Client: The target is the DNA-binding domain-containing protein annotated as a methylated-DNA-[protein]-cysteine S-methyltransferase, from a Gammaproteobacteria bacterium: MKQSTENRKAVWSVIAQIPYGKVATYGQIATLAEIPGHARFVGHLLANLPDSSSLPWHRVVNSGGRITNPNSLAQAARLEDENVSCRDNRVSLKMHHWKL

The starting design is a 72-residue minibinder: MSEEEEEILEWIPKFIRIFLIVARKSGNKDEKYYRAVLERVLKFFFKEEGLDPPSDSEIDELWKKFKEALKK

Structure prediction before any mutation:
């Protein structure tokens, strides 16, 4: 795990850039951070991130657009504040996916 | 070999390189936005390390270097 610290910081650098009103998937973040196929690593980092963090952790969803943070109510509320509707813990990737 | 060439050959941390690559891919040219994002991520990293947050002048210095790198 010699590069795990650098990979962790790379993941945060990607997440920090997700625009207001847009969402990104775990796999997309892993690919942008140059660790393709390591979506679980991204999920692990987000699961351990404090809710008080200034990073836009709420903008990260799974490949189906589902909210996966353990505090799903807080994530949904933050997304709704950005006009990203969350029905049944799901957002529309068609409407809100961060396209690069 | 000049000192400047040796400094250019120094390894750039992966997370800085990733930040630049993603910023270029987004096509967004809003400097004010990227300065704010850079500030947020730096403050996050300092907090992770248990350090006091960087000053505005320290952020501005890094931002100047970031802007120069974006023009490449």
């Amino acid at each position: 795990m010699k590069q795990s610290t650098e990979n962790r910081k790379a993941v945060w650098s990607v997440i920090a850039q997700i625009p207001y009103g847009k969402v990104a998937t775990y796999g997309q973040i892993a690919t942008l951070a140059e660790i393709p196929g390591h979506a679980r690593f991204v999920g692990h980092l987000l699961a351990n991130l404090p809710d008080s963090s200034s990073l836009p952790w709420h903008r990260v969803v799974n490949s189906g657009g589902r909210i996966t943070n353990p505090n799903s109510l807080a994530q949904a509320a933050r997304l709704e504040d950005e006009n990203v509707s969350c029905r049944d813990n799901r957002v529309s990737l068609k409407m809100h996916h961060w396209k690069l | 070999m000049s000192e400047e060439e040796e400094e250019i050959l120094e390894w750039i941390p992966k997370f800085i390189r990733i930040f630049l690559i993603v910023a270029r891919k987004s096509g967004n040219k809003d400097e004010k936005y990227y300065r704010a994002v850079l500030e947020r991520v730096l403050k996050f990293f300092f907090k992770e390390e248990g350090l006091d947050p960087p000053s505005d002048s320290e952020i501005d210095e890094l931002w100047k270097k970031f802007k120069e790198a974006l023009k490449k």

Where do they meet?

Consultant: The binder's second helix lies along the target's Glu6, Ala10, Gln17 and Glu34. Its third helix covers the target's Arg8, Lys9, Trp12 and a loop running from Leu49 to Leu55. All structures and effects on binding here come from computation, not experiment.

Client: What does the replacement set F19M+R40E+F44L do to the binder?

Consultant: It is predicted to bind more tightly, and becomes the best design so far. The binder's Glu40 hydrogen-bonds to the target's Ser54, which Arg40 only rested against. Leu44 keeps the contacts with the target's Trp12, Leu49 and Leu55 and adds Pro50, while Met19 gives up the target's Gln17. The credit cannot be divided among them.

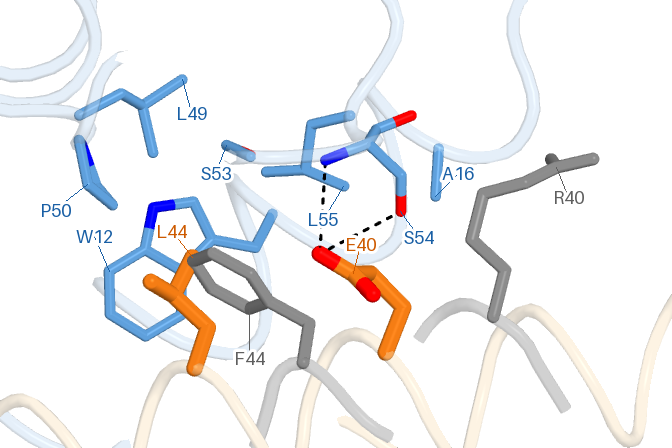
F44L and R40E near the target's Trp12, Pro50 and Ser54, with old side chains gray, new ones orange and target residues blue. The close-ups each come from a single predicted structure, whose polar contacts are dashed; some don't hold up in repeat predictions, and the text doesn't count them.

Client: Building on that, what about L44A+F45G?

Consultant: Expect a weaker binder. Ala44 retains only the target's Trp12, and Gly45 loses most of what Phe45 touched from the target's Thr5 to Trp12. Removing both side chains probably leaves too little surface buried.

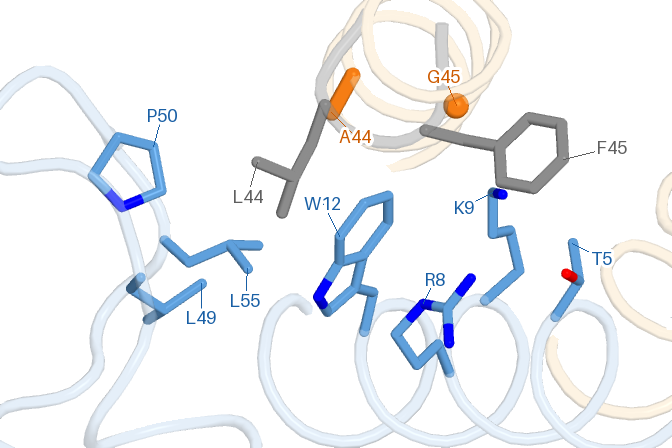
L44A and F45G beside the target's Lys9, Trp12 and Leu49.

Client: And E40F+L44S?

Consultant: This is predicted to bind more weakly than the best design so far. The binder's Phe40 reaches the target's Trp12 and Ala16 but cannot hydrogen-bond to Ser54. Small, polar Ser44 loses the target's Leu49, Pro50 and Leu55, and the whole pose shifts.

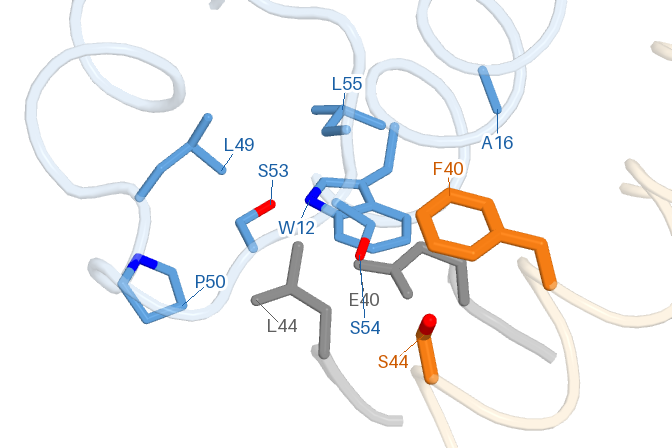
E40F and L44S with the target's Trp12, Ser54 and Leu55.

Client: What comes of I18F+Y34L+L44V?

Consultant: A much weaker binder is expected, with no reliable pose from which to read contacts. The binder's Ile18 sat against the target's Ala10, Ala33 and Glu34, where a ring may be too bulky, but that is a guess.

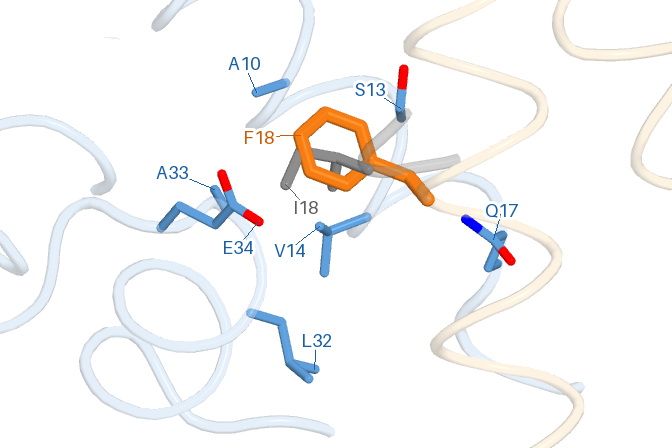
I18F among the target's Ala10, Ala33 and Glu34.

Client: How does I18A+F45D fare?

Consultant: It is predicted to bind more tightly, making it the best design so far. The binder's Asp45 forms salt bridges with the target's Arg8 and Lys9, where Phe45 offered only packing. Ala18 keeps just the target's Ala10. Matching the positive charges is a plausible cause, though this step does not isolate it.

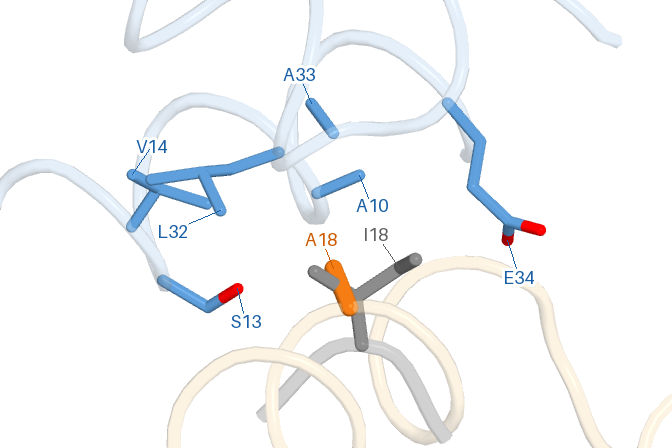
I18A facing the target's Ala10, Ala33 and Glu34.

Client: From there, F15H+A18S+M19Q+Y34W?

Consultant: That is expected to be a far weaker binder, and its placement is uncertain. Three nonpolar side chains on the binder's second helix turn polar, which may suit the surface around the target's Ala10 poorly.

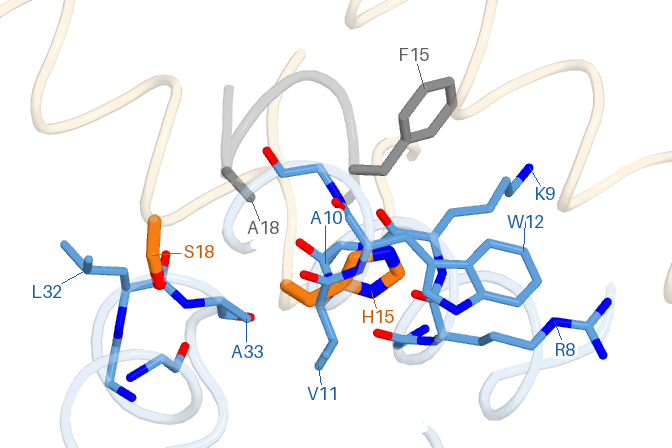
F15H and A18S, laid onto the earlier pose, near the target's Lys9 and Ala10.

Client: What about A18V+Y33R?

Consultant: Predicted binding hardly changes, so neither replacement is kept. The binder's Val18 regains the target's Ala33 and Glu34, and Arg33 hydrogen-bonds to the target's Gln17 backbone. The binder's Lys14 and Ile21 lose their packing against Glu34, perhaps offsetting this.

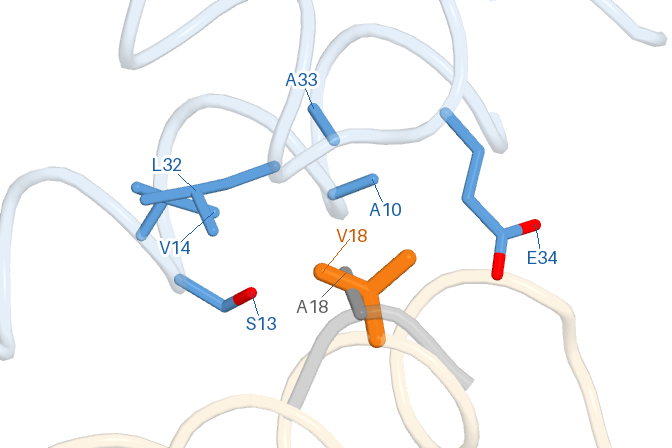
A18V with the target's Ala10, Ala33 and Glu34.

Client: And A18Q+Y33R+L44Y?

Consultant: It is predicted to bind much more weakly. The binder's Gln18 only grazes the target's Ala10, and Arg33 now lies near the target's Arg59, a like charge. Tyr44 adds a hydrogen bond to the target's Ser53, yet extra contacts need not mean a better fit.

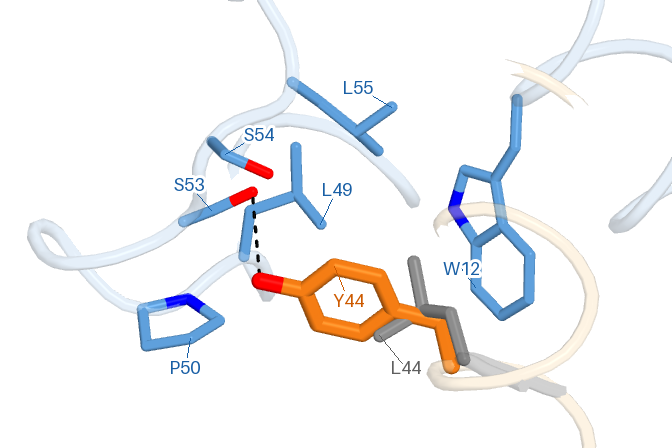
L44Y beside the target's Trp12, Pro50 and Ser53.

Client: What happens with K14E+Y34F+E40R?

Consultant: The expectation is a far weaker binder. Glu14 trades a hydrogen bond with the target's Asn7 for one with Gln3, and brings negative charge toward the acidic Glu6 and Glu34. The binder's Arg40 loses the hydrogen bonds to the target's Ser54 and Leu55. Position 34 remains marginal, so the charge reversals look likelier causes.

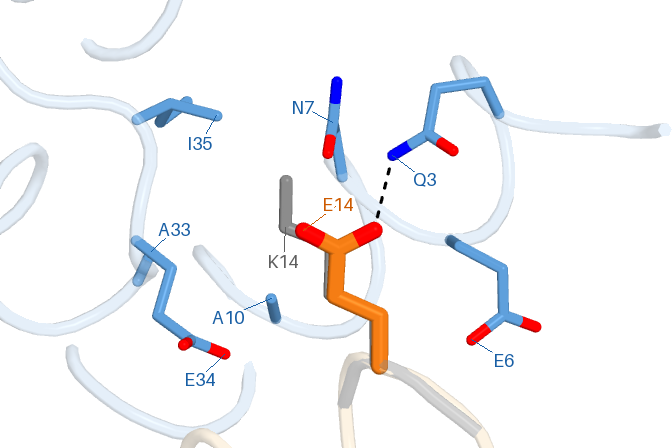
K14E near the target's Gln3, Glu6, Asn7 and Glu34.

Client: What does I12Y+P13G+A18V+V37I give?

Consultant: It should bind about as tightly as the best design so far, by prediction, and is set aside. The binder's Tyr12 and Gly13 merely brush the target's Glu6. Val18 again reaches the target's Ala33 and Glu34, while Ile37 exchanges the target's Gln17 for Ala16.

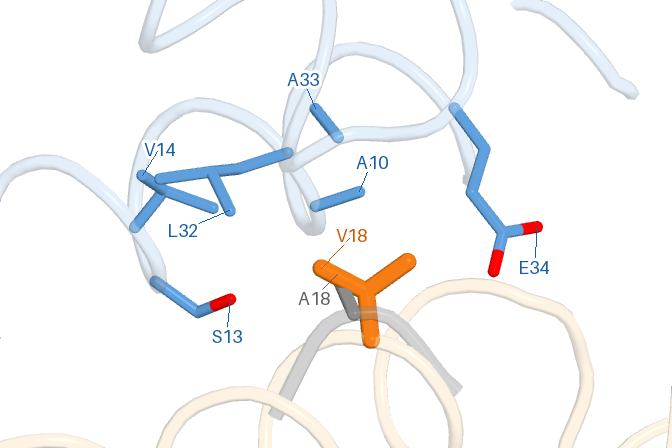
A18V opposite the target's Ala10, Ala33 and Glu34.

Client: And M19K+E40S+E48L?

Consultant: This is predicted to bind far more weakly, with no trustworthy pose. The binder gives up Glu40, which hydrogen-bonded to the target's loop, and Glu48, which lay against the target's Trp12 and Pro50. It also gains positive charge, but the cause stays unresolved.

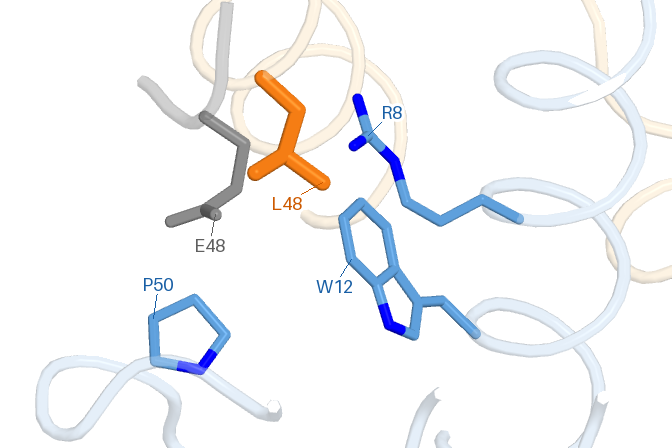
E48L, laid onto the earlier pose, by the target's Arg8, Trp12 and Pro50.

Client: How about E5D+A18V+L20A+I21R?

Consultant: A stronger binder is expected, and it takes over as the best design so far. The binder's Arg21 forms a salt bridge with the target's Glu34 and a hydrogen bond to the Leu32 backbone, neither possible for isoleucine's side chain. Asp5 and Ala20 make no lasting contact. Since Val18 brought no net gain in other combinations, Arg21 is the likeliest contributor, though unproven.

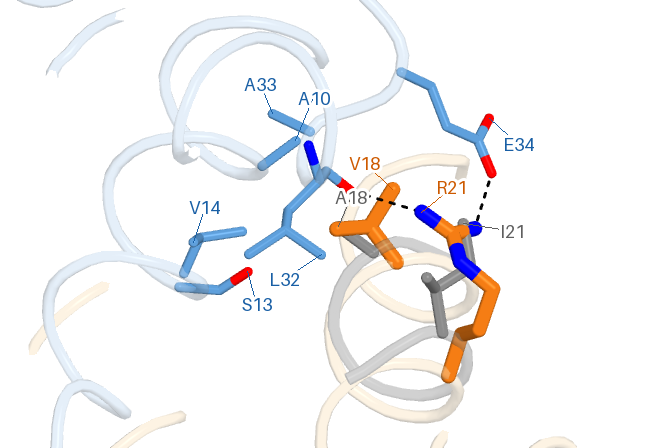
A18V and I21R with the target's Ala10, Leu32 and Glu34.

Client: On that design, L9I+V37I?

Consultant: Predicted binding is essentially unchanged, and the pair is not carried forward. The binder's position 9 stays clear of the target. Ile37 adds the target's Gln17 to Ala16, while the binder's Tyr33 loses its packing there.

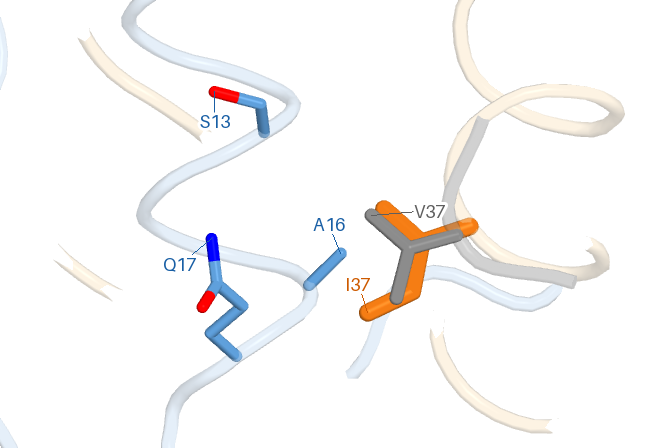
V37I next to the target's Ala16 and Gln17.

Client: What of V18F+R21V+K25Y+E48D?

Consultant: It is expected to be a much weaker binder. Phe18 moves away from the target's Ala10 toward Val14, Trp98 and Leu100, and Val21 loses the salt bridge to the target's Glu34. Tyr25 still touches the target's Leu100, and Asp48 pairs with the target's Arg8, evidently without compensating.

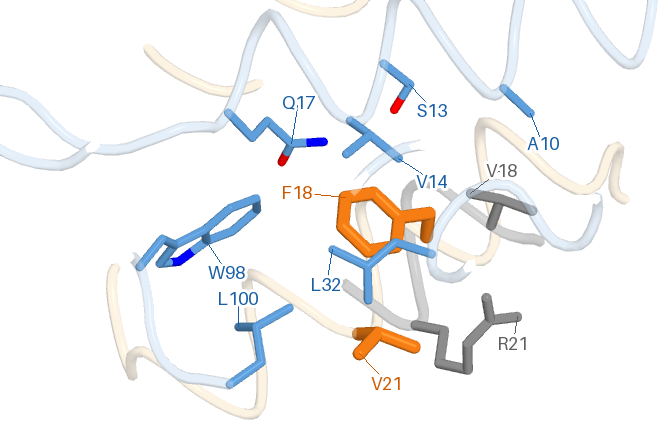
V18F and R21V near the target's Val14, Leu32 and Trp98.

Client: And M19S+V22T+A23S+D45E?

Consultant: The binder is predicted to bind far more weakly. Glu45 keeps the salt bridge to the target's Arg8 but not to Lys9. Ser19 hydrogen-bonds to the target's Gln17 but leaves Ser13, Thr22 leaves the target's Leu32, and Ser23 keeps its backbone bond. These modest changes do not fully explain so large a drop.

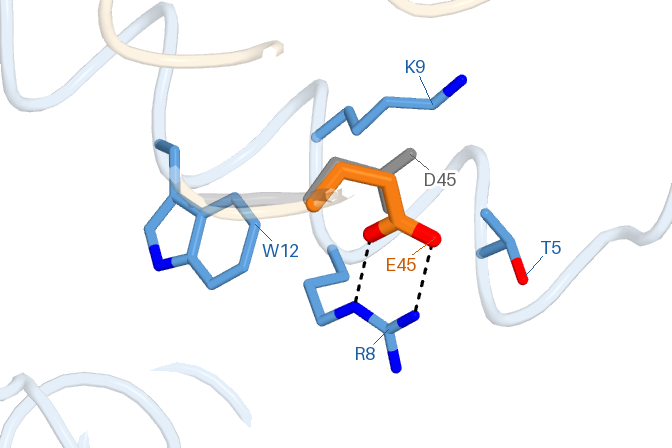
D45E beside the target's Arg8 and Lys9.

Client: What does K47I+E48V do?

Consultant: It is expected to be neither a stronger nor a weaker binder, so the best design so far stands. The binder's Ile47 settles against the target's Pro50, and Val48 covers the target's Arg8 and Trp12 as Glu48 did. A charge at 48 appears dispensable here.

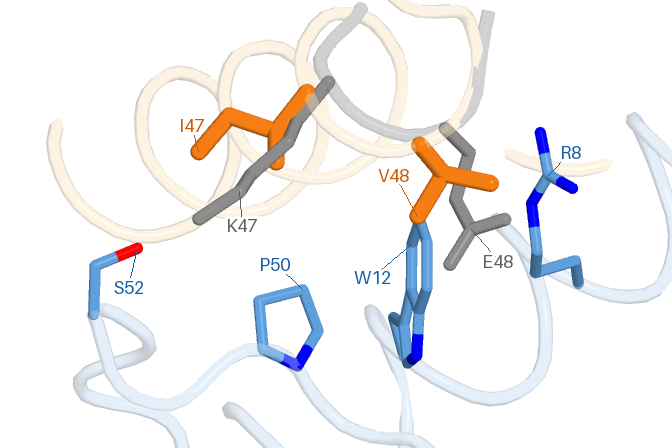
E48V and K47I with the target's Arg8, Trp12 and Pro50.

Client: And K14E+F15A+K47P+E48Q?

Consultant: That is predicted to bind much more weakly. The binder's Glu14 loses the hydrogen bonds to the target's Asn7 and Glu34, and sits near Glu34's negative charge. Ala15 and Gln48 keep their contacts, though Ala15 offers less surface. Pro47 could also disturb the binder's third helix.

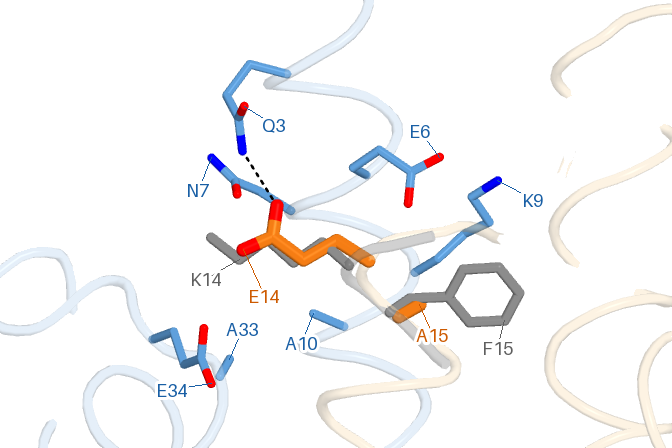
K14E and F15A near the target's Glu6, Asn7 and Glu34.

Client: Which design comes out best overall?

Consultant: The one carrying E5D+I18V+F19M+L20A+I21R+R40E+F44L+F45D relative to the start. It is predicted to bind far more tightly than the starting design, with a confidently modelled interface: MSEEDEEILEWIPKFIRVMARVARKSGNKDEKYYRAVLEEVLKLDFKEEGLDPPSDSEIDELWKKFKEALKK

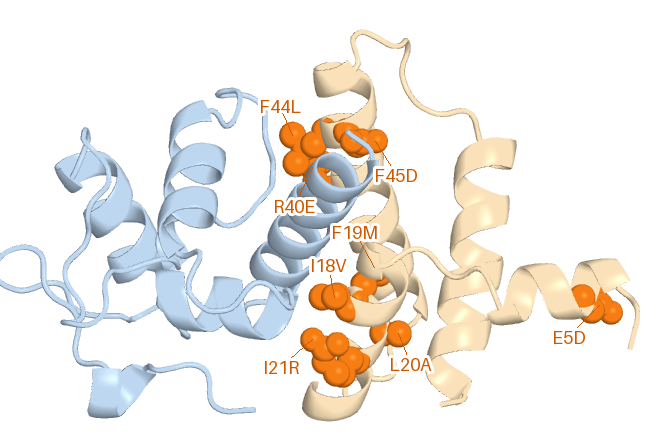
The final complex, with the target pale blue, the binder pale orange and side chains that differ from the start as orange spheres.

Client: So what does this target want from a binder?

Consultant: The predictions favor matched charges around nonpolar packing, although replacements came in groups and individual roles are inferred.

On the binder's second helix, they favor positive Lys14, Arg17 and Arg21 around the target's Glu34. Position 18 suits a compact nonpolar residue, alanine or valine, against the target's Ala10. Phe15, Met19 and Val22 supply the neighboring packing.

On the binder's third helix, they favor Asp45 between the target's Arg8 and Lys9, Glu40 hydrogen-bonding to the target's Ser53 and Ser54, and Leu44 against the target's Trp12, Leu49, Pro50 and Leu55. The binder's positions 37, 47 and 48 tolerate some variation.

The predictions argue against an acid at the binder's position 14, a ring or polar group at 18, and giving up glutamate at 40. They also disfavor shrinking or enlarging Leu44, and making the second helix's packing face polar.